Biochemist: How does a nanobody grip a surface where greasy side chains, spread over a helix and neighbouring strands, lie beside charged and polar ones? That is the problem posed by this bacterial DUF4177 domain-containing protein.

The target sequence: MSAEETEYRVVETSSVTEEELTRLLNEYAGRGGWTFDGFHFAMREGSHRPSMAFALFHRKLKSEEGGEMC

The starting nanobody: QVQLQESGGGLVQAGGSLRLSCAASGSTSSFIAVGWYRQAPGKQREFVAISVGRPIIYAGSVKGRFTISRDNAKNTVYLQMNSLEPEDTAVYYCNVMTHSAMYWGQGTQVTVSA

In silico complex, binder last:
Amino acid sequence: MSAEETEYRVVETSSVTEEELTRLLNEYAGRGGWTFDGFHFAMREGSHRPSMAFALFHRKLKSEEGGEMC
Amino acid sequence: QVQLQESGGGLVQAGGSLRLSCAASGSTSSFIAVGWYRQAPGKQREFVAISVGRPIIYAGSVKGRFTISRDNAKNTVYLQMNSLEPEDTAVYYCNVMTHSAMYWGQGTQVTVSA
Repeated sequence: MSAEETEYRVVETSSVTEEELTRLLNEYAGRGGWTFDGFHFAMREGSHRPSMAFALFHRKLKSEEGGEMC
Repeated sequence: QVQLQESGGGLVQAGGSLRLSCAASGSTSSFIAVGWYRQAPGKQREFVAISVGRPIIYAGSVKGRFTISRDNAKNTVYLQMNSLEPEDTAVYYCNVMTHSAMYWGQGTQVTVSA
């Protein structure tokens, strides 16, 4: 039986700027096995400027030592 | 307002290469984030690549094969796709964020035949 599971993480920010988005990528992407899956942006009605950003991440959880022992 | 137009898609044999372009027109300021996403039939749109300031991040399935770049003088974002596989078949969308707004392109079809 495969015990391969995926853990997800969402990191939100209300400061949708180049600096903050860069900070999120540098702090989370590639660390702790996290793979970046993109940003989702939320906008207020009538606005073209995002008011929130959600950075999406996932990682594969190893069930044991991984591989053939399962 | 900014409009994004993707181009460079098409039919290509597995192992081949394509370069997608995403040209921004209209009143544009500098891009703060540029990215590519793709959507295969019957699937949710998935992340492909993003450039935010200095960081460049790729989805695991395309890392080493795809390269995102931009030419700010031309307000154009590129996605160089090498070693294409049938699994890369999808409509590819560019996503651009400026200081004032976020934009999506209309999409360009990429089809990779075995």

Structural biologist: It has to cover the nonpolar surface without stranding polar groups away from water. Every structure and outcome here is computed from models of the complex, not measured. Numbering runs sequentially along each chain, without an antibody scheme, and substitutions are always in the binder.

Biochemist: The first candidate combines Pro55Tyr and Ile57Met in CDR2 with Met102Val in CDR3. What do the original residues touch?

Structural biologist: The starting design has no reliable placement on the target, so I can't assign contacts. This candidate scores below it and is equally hard to place.

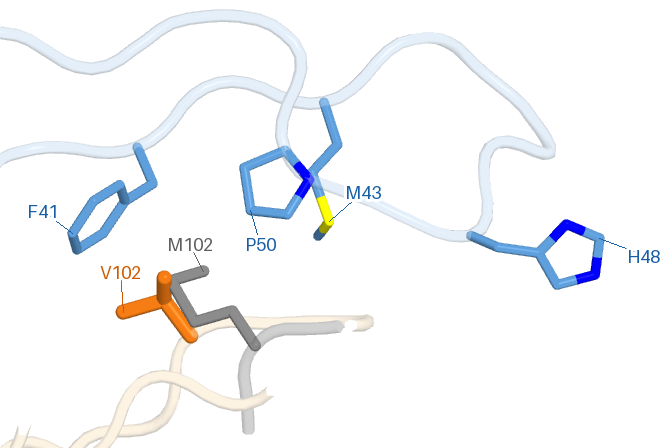
Met102Val near target Phe41, Met43, His48 and Pro50, with the old side chain gray, the new one orange and target residues blue. Only one of the repeated predictions is pictured each time, with dashes for its possible hydrogen bonds; the text counts only contacts that most of the models share.

Biochemist: What about Ile50Leu in CDR2 with Asn95Gly in CDR3?

Structural biologist: The pair is predicted to bind more weakly. One substitution moves a branch and the other removes a side chain, but without a dependable model I can't blame either.

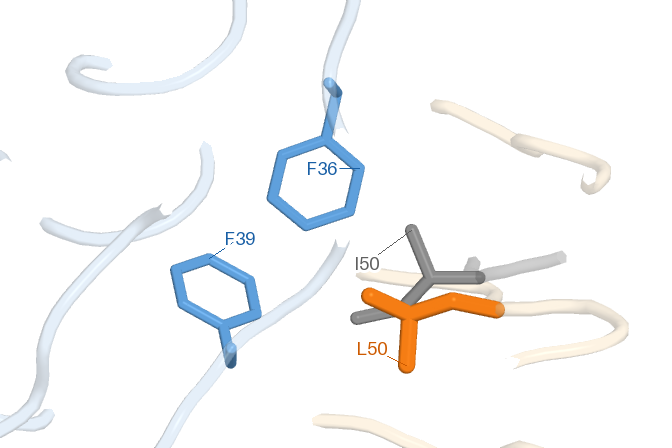
Ile50Leu beside target Phe36 and Phe39.

Biochemist: And Pro55Phe with Ala101Pro, removing a proline from CDR2 and adding one to CDR3?

Structural biologist: That scores below the start too. Proline restricts the backbone, so both loops could change shape, but the complex remains unresolved.

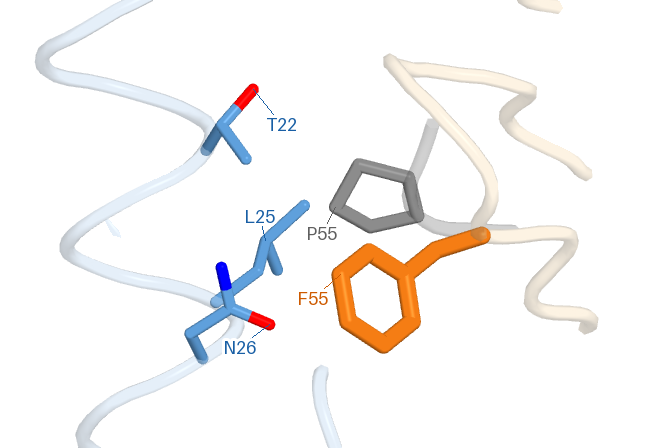
Pro55Phe with target Thr22, Leu25 and Asn26.

Biochemist: Suppose we take Ile50Val, Val52Ile and Asn95Ile, all branched and nonpolar.

Structural biologist: Predicted binding is weaker. Rearranging and adding aliphatic bulk this way yields no convincing orientation.

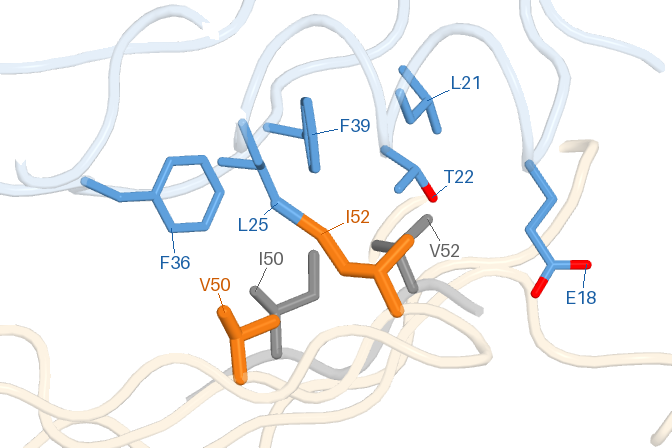
Val52Ile and Ile50Val with target Glu18, Leu21, Leu25, Phe36 and Phe39.

Biochemist: How do Ile50Lys, Ile57Pro and Ser100Thr fare?

Structural biologist: They score below the start. A new charge or a kinked backbone could be costly, though no trustworthy contacts emerge to test either idea.

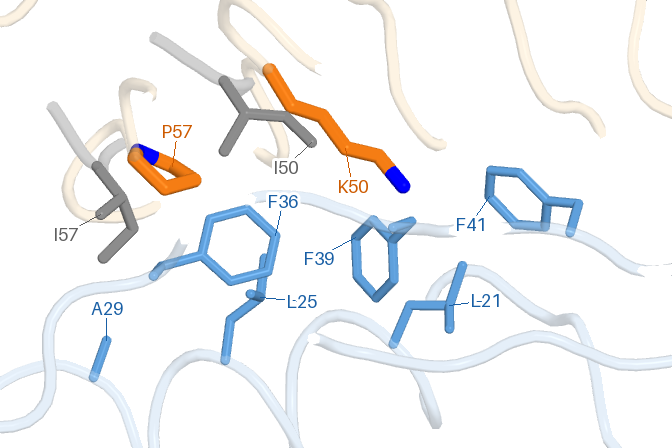
Ile57Pro and Ile50Lys near target Leu25, Ala29, Phe36 and Phe39.

Biochemist: Ser100Asp and Ala101Leu put an acid and a larger hydrophobe into CDR3. What follows?

Structural biologist: The candidate scores about level with the start, still without a settled position, and isn't kept.

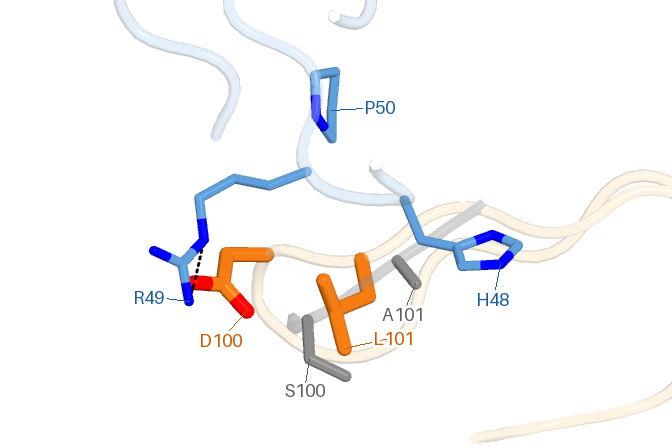
Ala101Leu and Ser100Asp beside target His48, Arg49 and Pro50.

Biochemist: What does Gly53Leu do alone in CDR2?

Structural biologist: It is predicted to bind more weakly. Glycine allows backbone angles that leucine disfavors, which might matter, but the placement is too uncertain to tell.

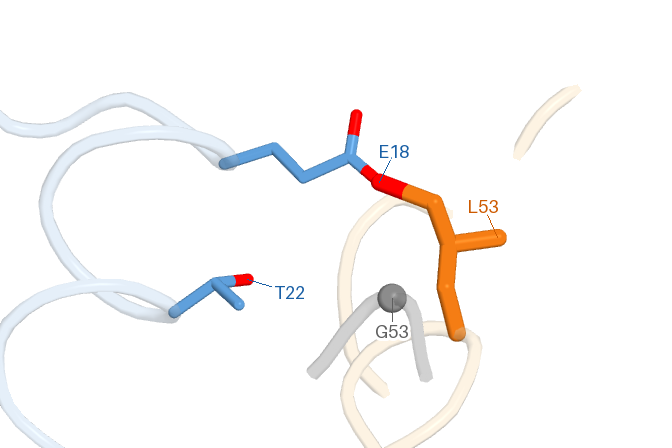
Gly53Leu with target Glu18 and Thr22.

Biochemist: Now Ile57Gln in CDR2, with Met97Leu and Tyr103Trp in CDR3?

Structural biologist: This candidate scores above the start and becomes the parent sequence, with an interface clear enough to read. Binder Gln57 lies against target Leu25, Ala29 and Phe36, and binder Leu97 meets target Phe41 and Pro50. Binder Trp103 has no consistent partner. The two loops plausibly cover separate nonpolar patches, but no single substitution can claim the gain.

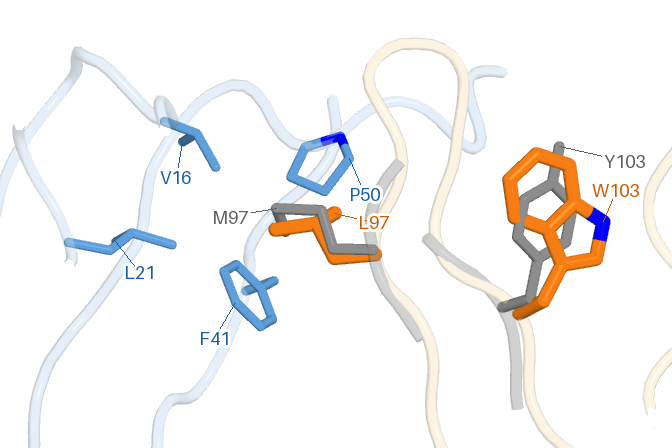
Met97Leu and Tyr103Trp with target Val16, Leu21, Phe41 and Pro50.

Biochemist: On that parent, consider Ile32Tyr in CDR1, with Gly53Phe and Pro55Thr.

Structural biologist: Binder Ile32 rests on target Glu18, which binder Gly53 only grazes, and binder Pro55 contacts target Thr22 and Leu25. The candidate scores far below the parent, and its orientation becomes uncertain. Two added rings may crowd the helix, although the threonine could also contribute.

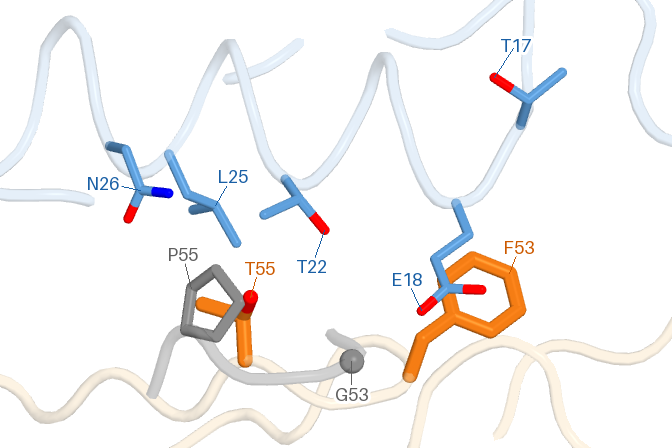
Pro55Thr and Gly53Phe near target Glu18, Thr22 and Leu25.

Biochemist: What about Pro55Val alone, replacing that same proline against target Thr22 and Leu25?

Structural biologist: It is predicted to bind more tightly and becomes the parent sequence. Binder Val55 keeps only target Leu25, which binder Gln57 no longer touches, so additional contacts aren't the explanation. Perhaps a compact hydrophobe suits the leucine while freeing the backbone from proline's ring.

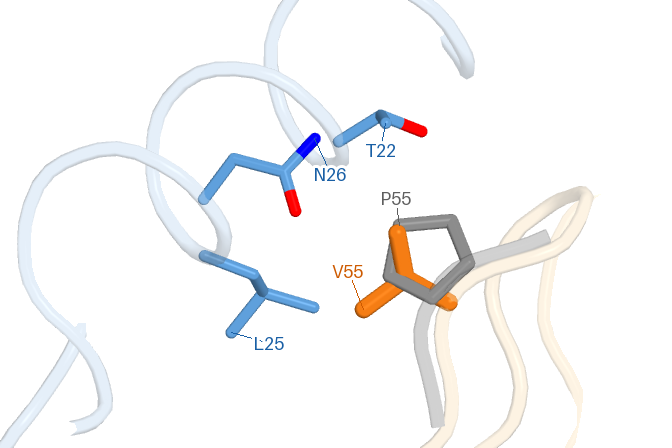
Pro55Val beside target Thr22, Leu25 and Asn26.

Biochemist: Next, Tyr58Phe in CDR2 with Met102Gly?

Structural biologist: Binder Tyr58 just brushes target Phe36, whereas binder Met102 sits against target Phe41, Met43 and Pro50. Predicted binding is far weaker, with no credible arrangement left. I suspect the loss of methionine's nonpolar packing, but the missing tyrosine hydroxyl isn't tested separately.

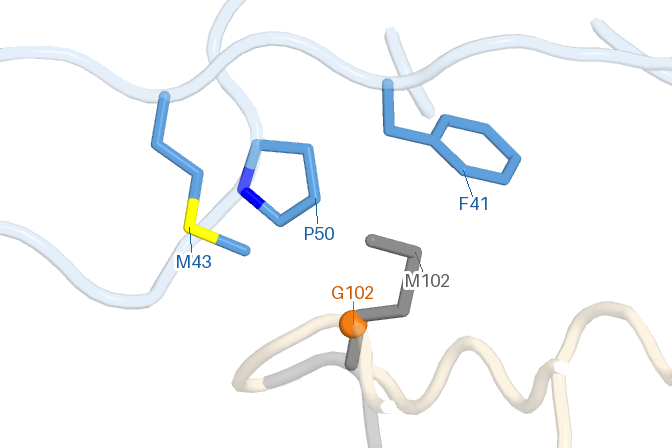
Met102Gly with target Phe41, Met43 and Pro50.

Biochemist: And Ile32Thr, Leu97Phe and Ser100Asn?

Structural biologist: In the parent, binder Ile32 touches target Glu18, binder Leu97 touches target Phe41 and Pro50, and binder Ser100 skims target His48 and Arg49. The candidate scores below it. Yet binder Thr32 keeps its partner, binder Phe97 adds target Val16 and Leu21, and binder Asn100 reaches target Thr17. Binder Val52 gains target Thr22, while target His48 gains a hydrogen bond from binder Met102's backbone and contact with binder Trp103. These richer contacts don't explain the decline.

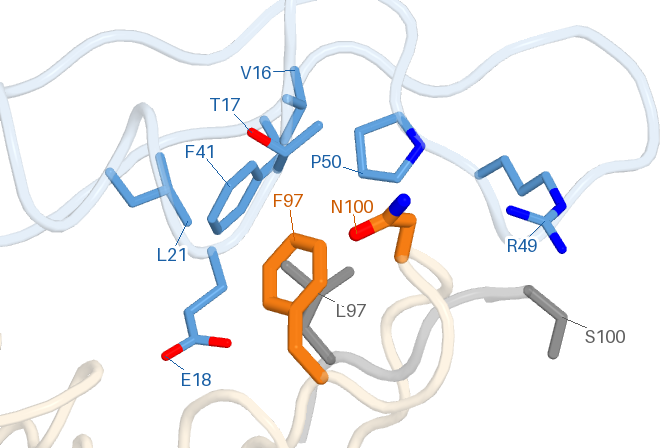
Leu97Phe and Ser100Asn among target Val16, Thr17, Leu21, Phe41 and Pro50.

Biochemist: What if Leu97Asn alone replaces the leucine against target Phe41 and Pro50?

Structural biologist: Weaker binding is predicted. Binder Asn97 retains target Phe41 but loses target Pro50, while binder Ile32 and Val52 pick up target Thr17 and Thr22, respectively. Asparagine is close to leucine in size, so the likely cost is a polar amide in nonpolar surroundings.

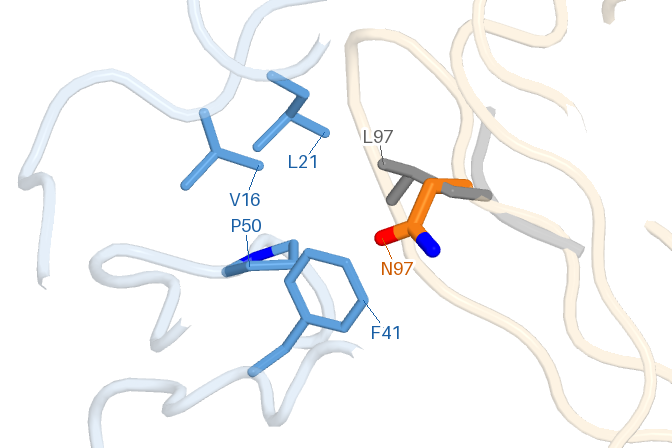
Leu97Asn with target Val16, Leu21, Phe41 and Pro50.

Biochemist: How about Val55Trp, where the valine touches target Leu25?

Structural biologist: It scores far below the parent and can no longer be placed reliably. The indole is probably too bulky against the helix. That fits the earlier tyrosine and phenylalanine candidates here, although they carry other substitutions.

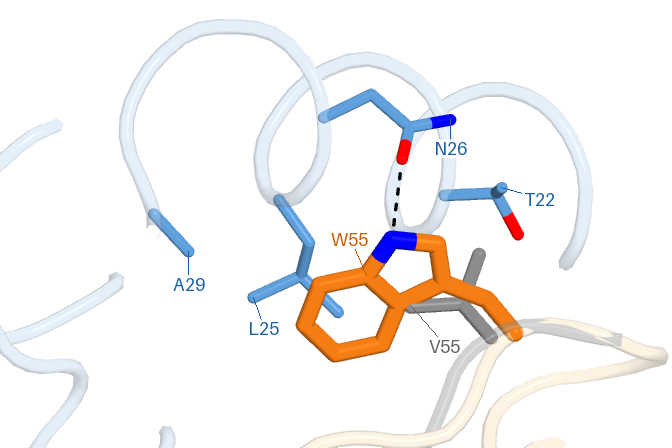
Val55Trp beside target Thr22, Leu25, Asn26 and Ala29.

Biochemist: Take Val52Leu with Ala101Asn.

Structural biologist: Binder Val52 contacts target Glu18, Leu21 and Leu25, and binder Ala101 contacts target His48. The pair is predicted to bind more weakly. Binder Leu52 trades target Glu18 for target Thr22 and Phe39, binder Asn101 stays on the histidine, and the binder's framework Tyr37 gains target Gly38. The longer leucine may shift the binder unfavorably, but the asparagine could be responsible instead.

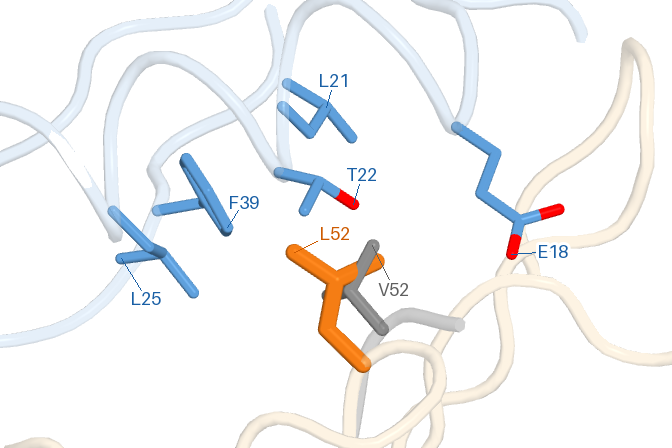
Val52Leu among target Glu18, Leu21, Thr22, Leu25 and Phe39.

Biochemist: What happens with Asn95Tyr and Met102Leu?

Structural biologist: Binder Asn95 hardly reaches target Phe41, while binder Met102 covers target Phe41, Met43 and Pro50. Predicted binding is essentially unchanged, so the parent stays. Both new residues reproduce the old contacts, and binder Gln57 regains target Leu25. Leucine seems an adequate stand-in for methionine on this greasy patch.

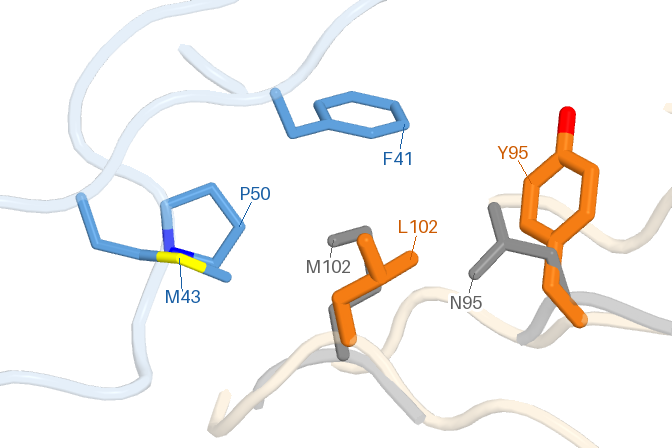
Met102Leu and Asn95Tyr with target Phe41, Met43 and Pro50.

Biochemist: And Leu97Arg, again at the residue against target Phe41 and Pro50?

Structural biologist: That candidate scores far below the parent, leaving no dependable model of the complex. Burying a long, charged side chain there would probably cost even more than burying asparagine's neutral amide.

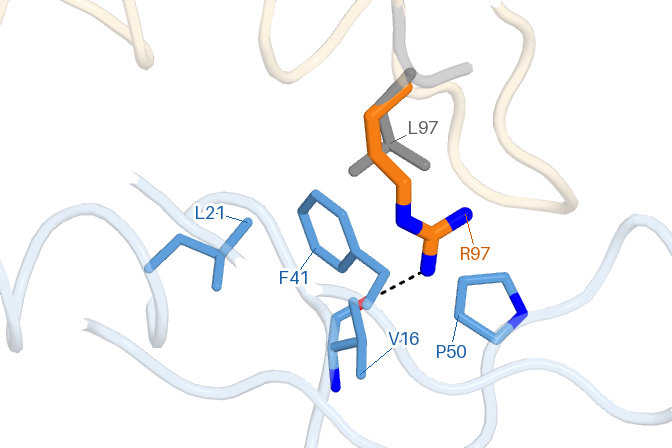
Leu97Arg near target Val16, Leu21, Phe41 and Pro50.

Biochemist: What about Ile32Arg with Met102Ile?

Structural biologist: Binder Ile32 lies on target Glu18, and binder Met102 on target Phe41, Met43 and Pro50. This candidate is predicted to bind more tightly and is carried forward. Binder Arg32 forms a salt bridge with the glutamate. Binder Ile102 keeps methionine's partners, and its backbone makes hydrogen bonds with target His48, including one to that residue's backbone. Binder Trp103 also meets the histidine. Meanwhile, binder Leu97 gains target Thr17 but loses target Phe41, and binder Val52 leaves target Leu21 and Leu25. Charge pairing and a better-seated CDR3 are both plausible reasons, and I can't separate them.

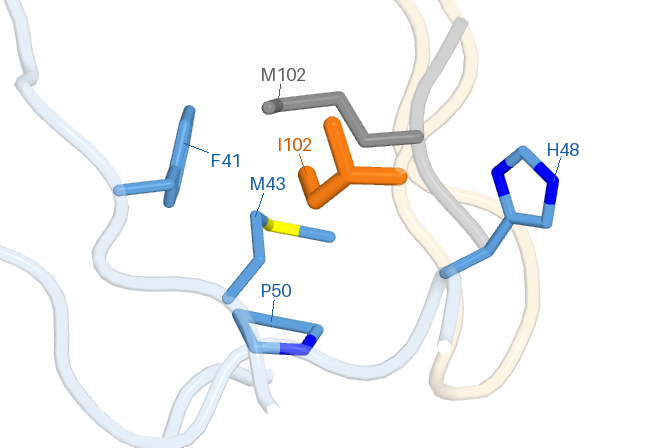
Met102Ile with target Phe41, Met43, His48 and Pro50.

Biochemist: Which design comes out best overall?

Structural biologist: That last one, carrying Ile32Arg, Pro55Val, Ile57Gln, Met97Leu, Met102Ile and Tyr103Trp. It scores far above the start, though its modelled interface is only moderately certain.

Its sequence: QVQLQESGGGLVQAGGSLRLSCAASGSTSSFRAVGWYRQAPGKQREFVAISVGRVIQYAGSVKGRFTISRDNAKNTVYLQMNSLEPEDTAVYYCNVLTHSAIWWGQGTQVTVSA

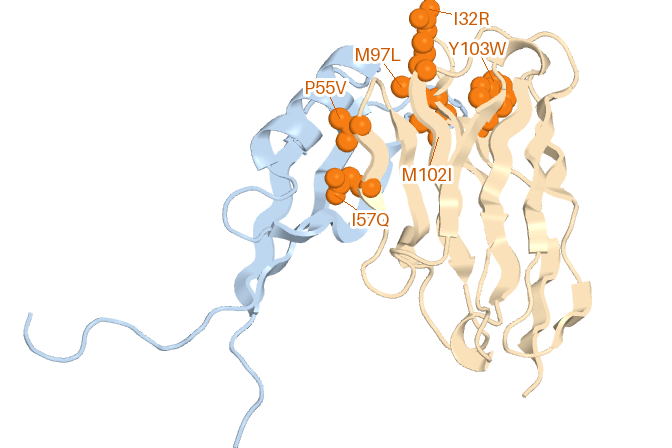
The whole final complex, with the target pale blue, the binder pale orange and side chains that differ from the start as orange spheres.

Biochemist: So what does this target want from a binder?

Structural biologist: The predictions favor moderately sized nonpolar side chains with well-placed polar partners. On the helix, that means a compact valine at binder position 55 against target Leu25, and arginine at binder position 32 pairing with target Glu18, which binder Val52 also touches. In CDR3, they favor an aliphatic residue at 102 over target Phe41, Met43 and Pro50, and leucine at 97. Binder residues 101 to 103 gather around target His48.

Across the strands, binder Phe47 covers target Phe36, Asp37 and Gly38, binder Ile50 meets target Phe36 and Phe39, and binder Gln57 lies between target Phe36 and nearby Ala29. Binder Tyr37 hydrogen-bonds to target Phe39's backbone. None of these binder residues is tested alone, nor are the substitutions at 32 and 102.

The clearest things to avoid in the binder are tryptophan at 55 and asparagine or arginine at 97, with glycine at 102 a probable addition. Above all, the predictions favor matching size and polarity to each patch over simply accumulating contacts.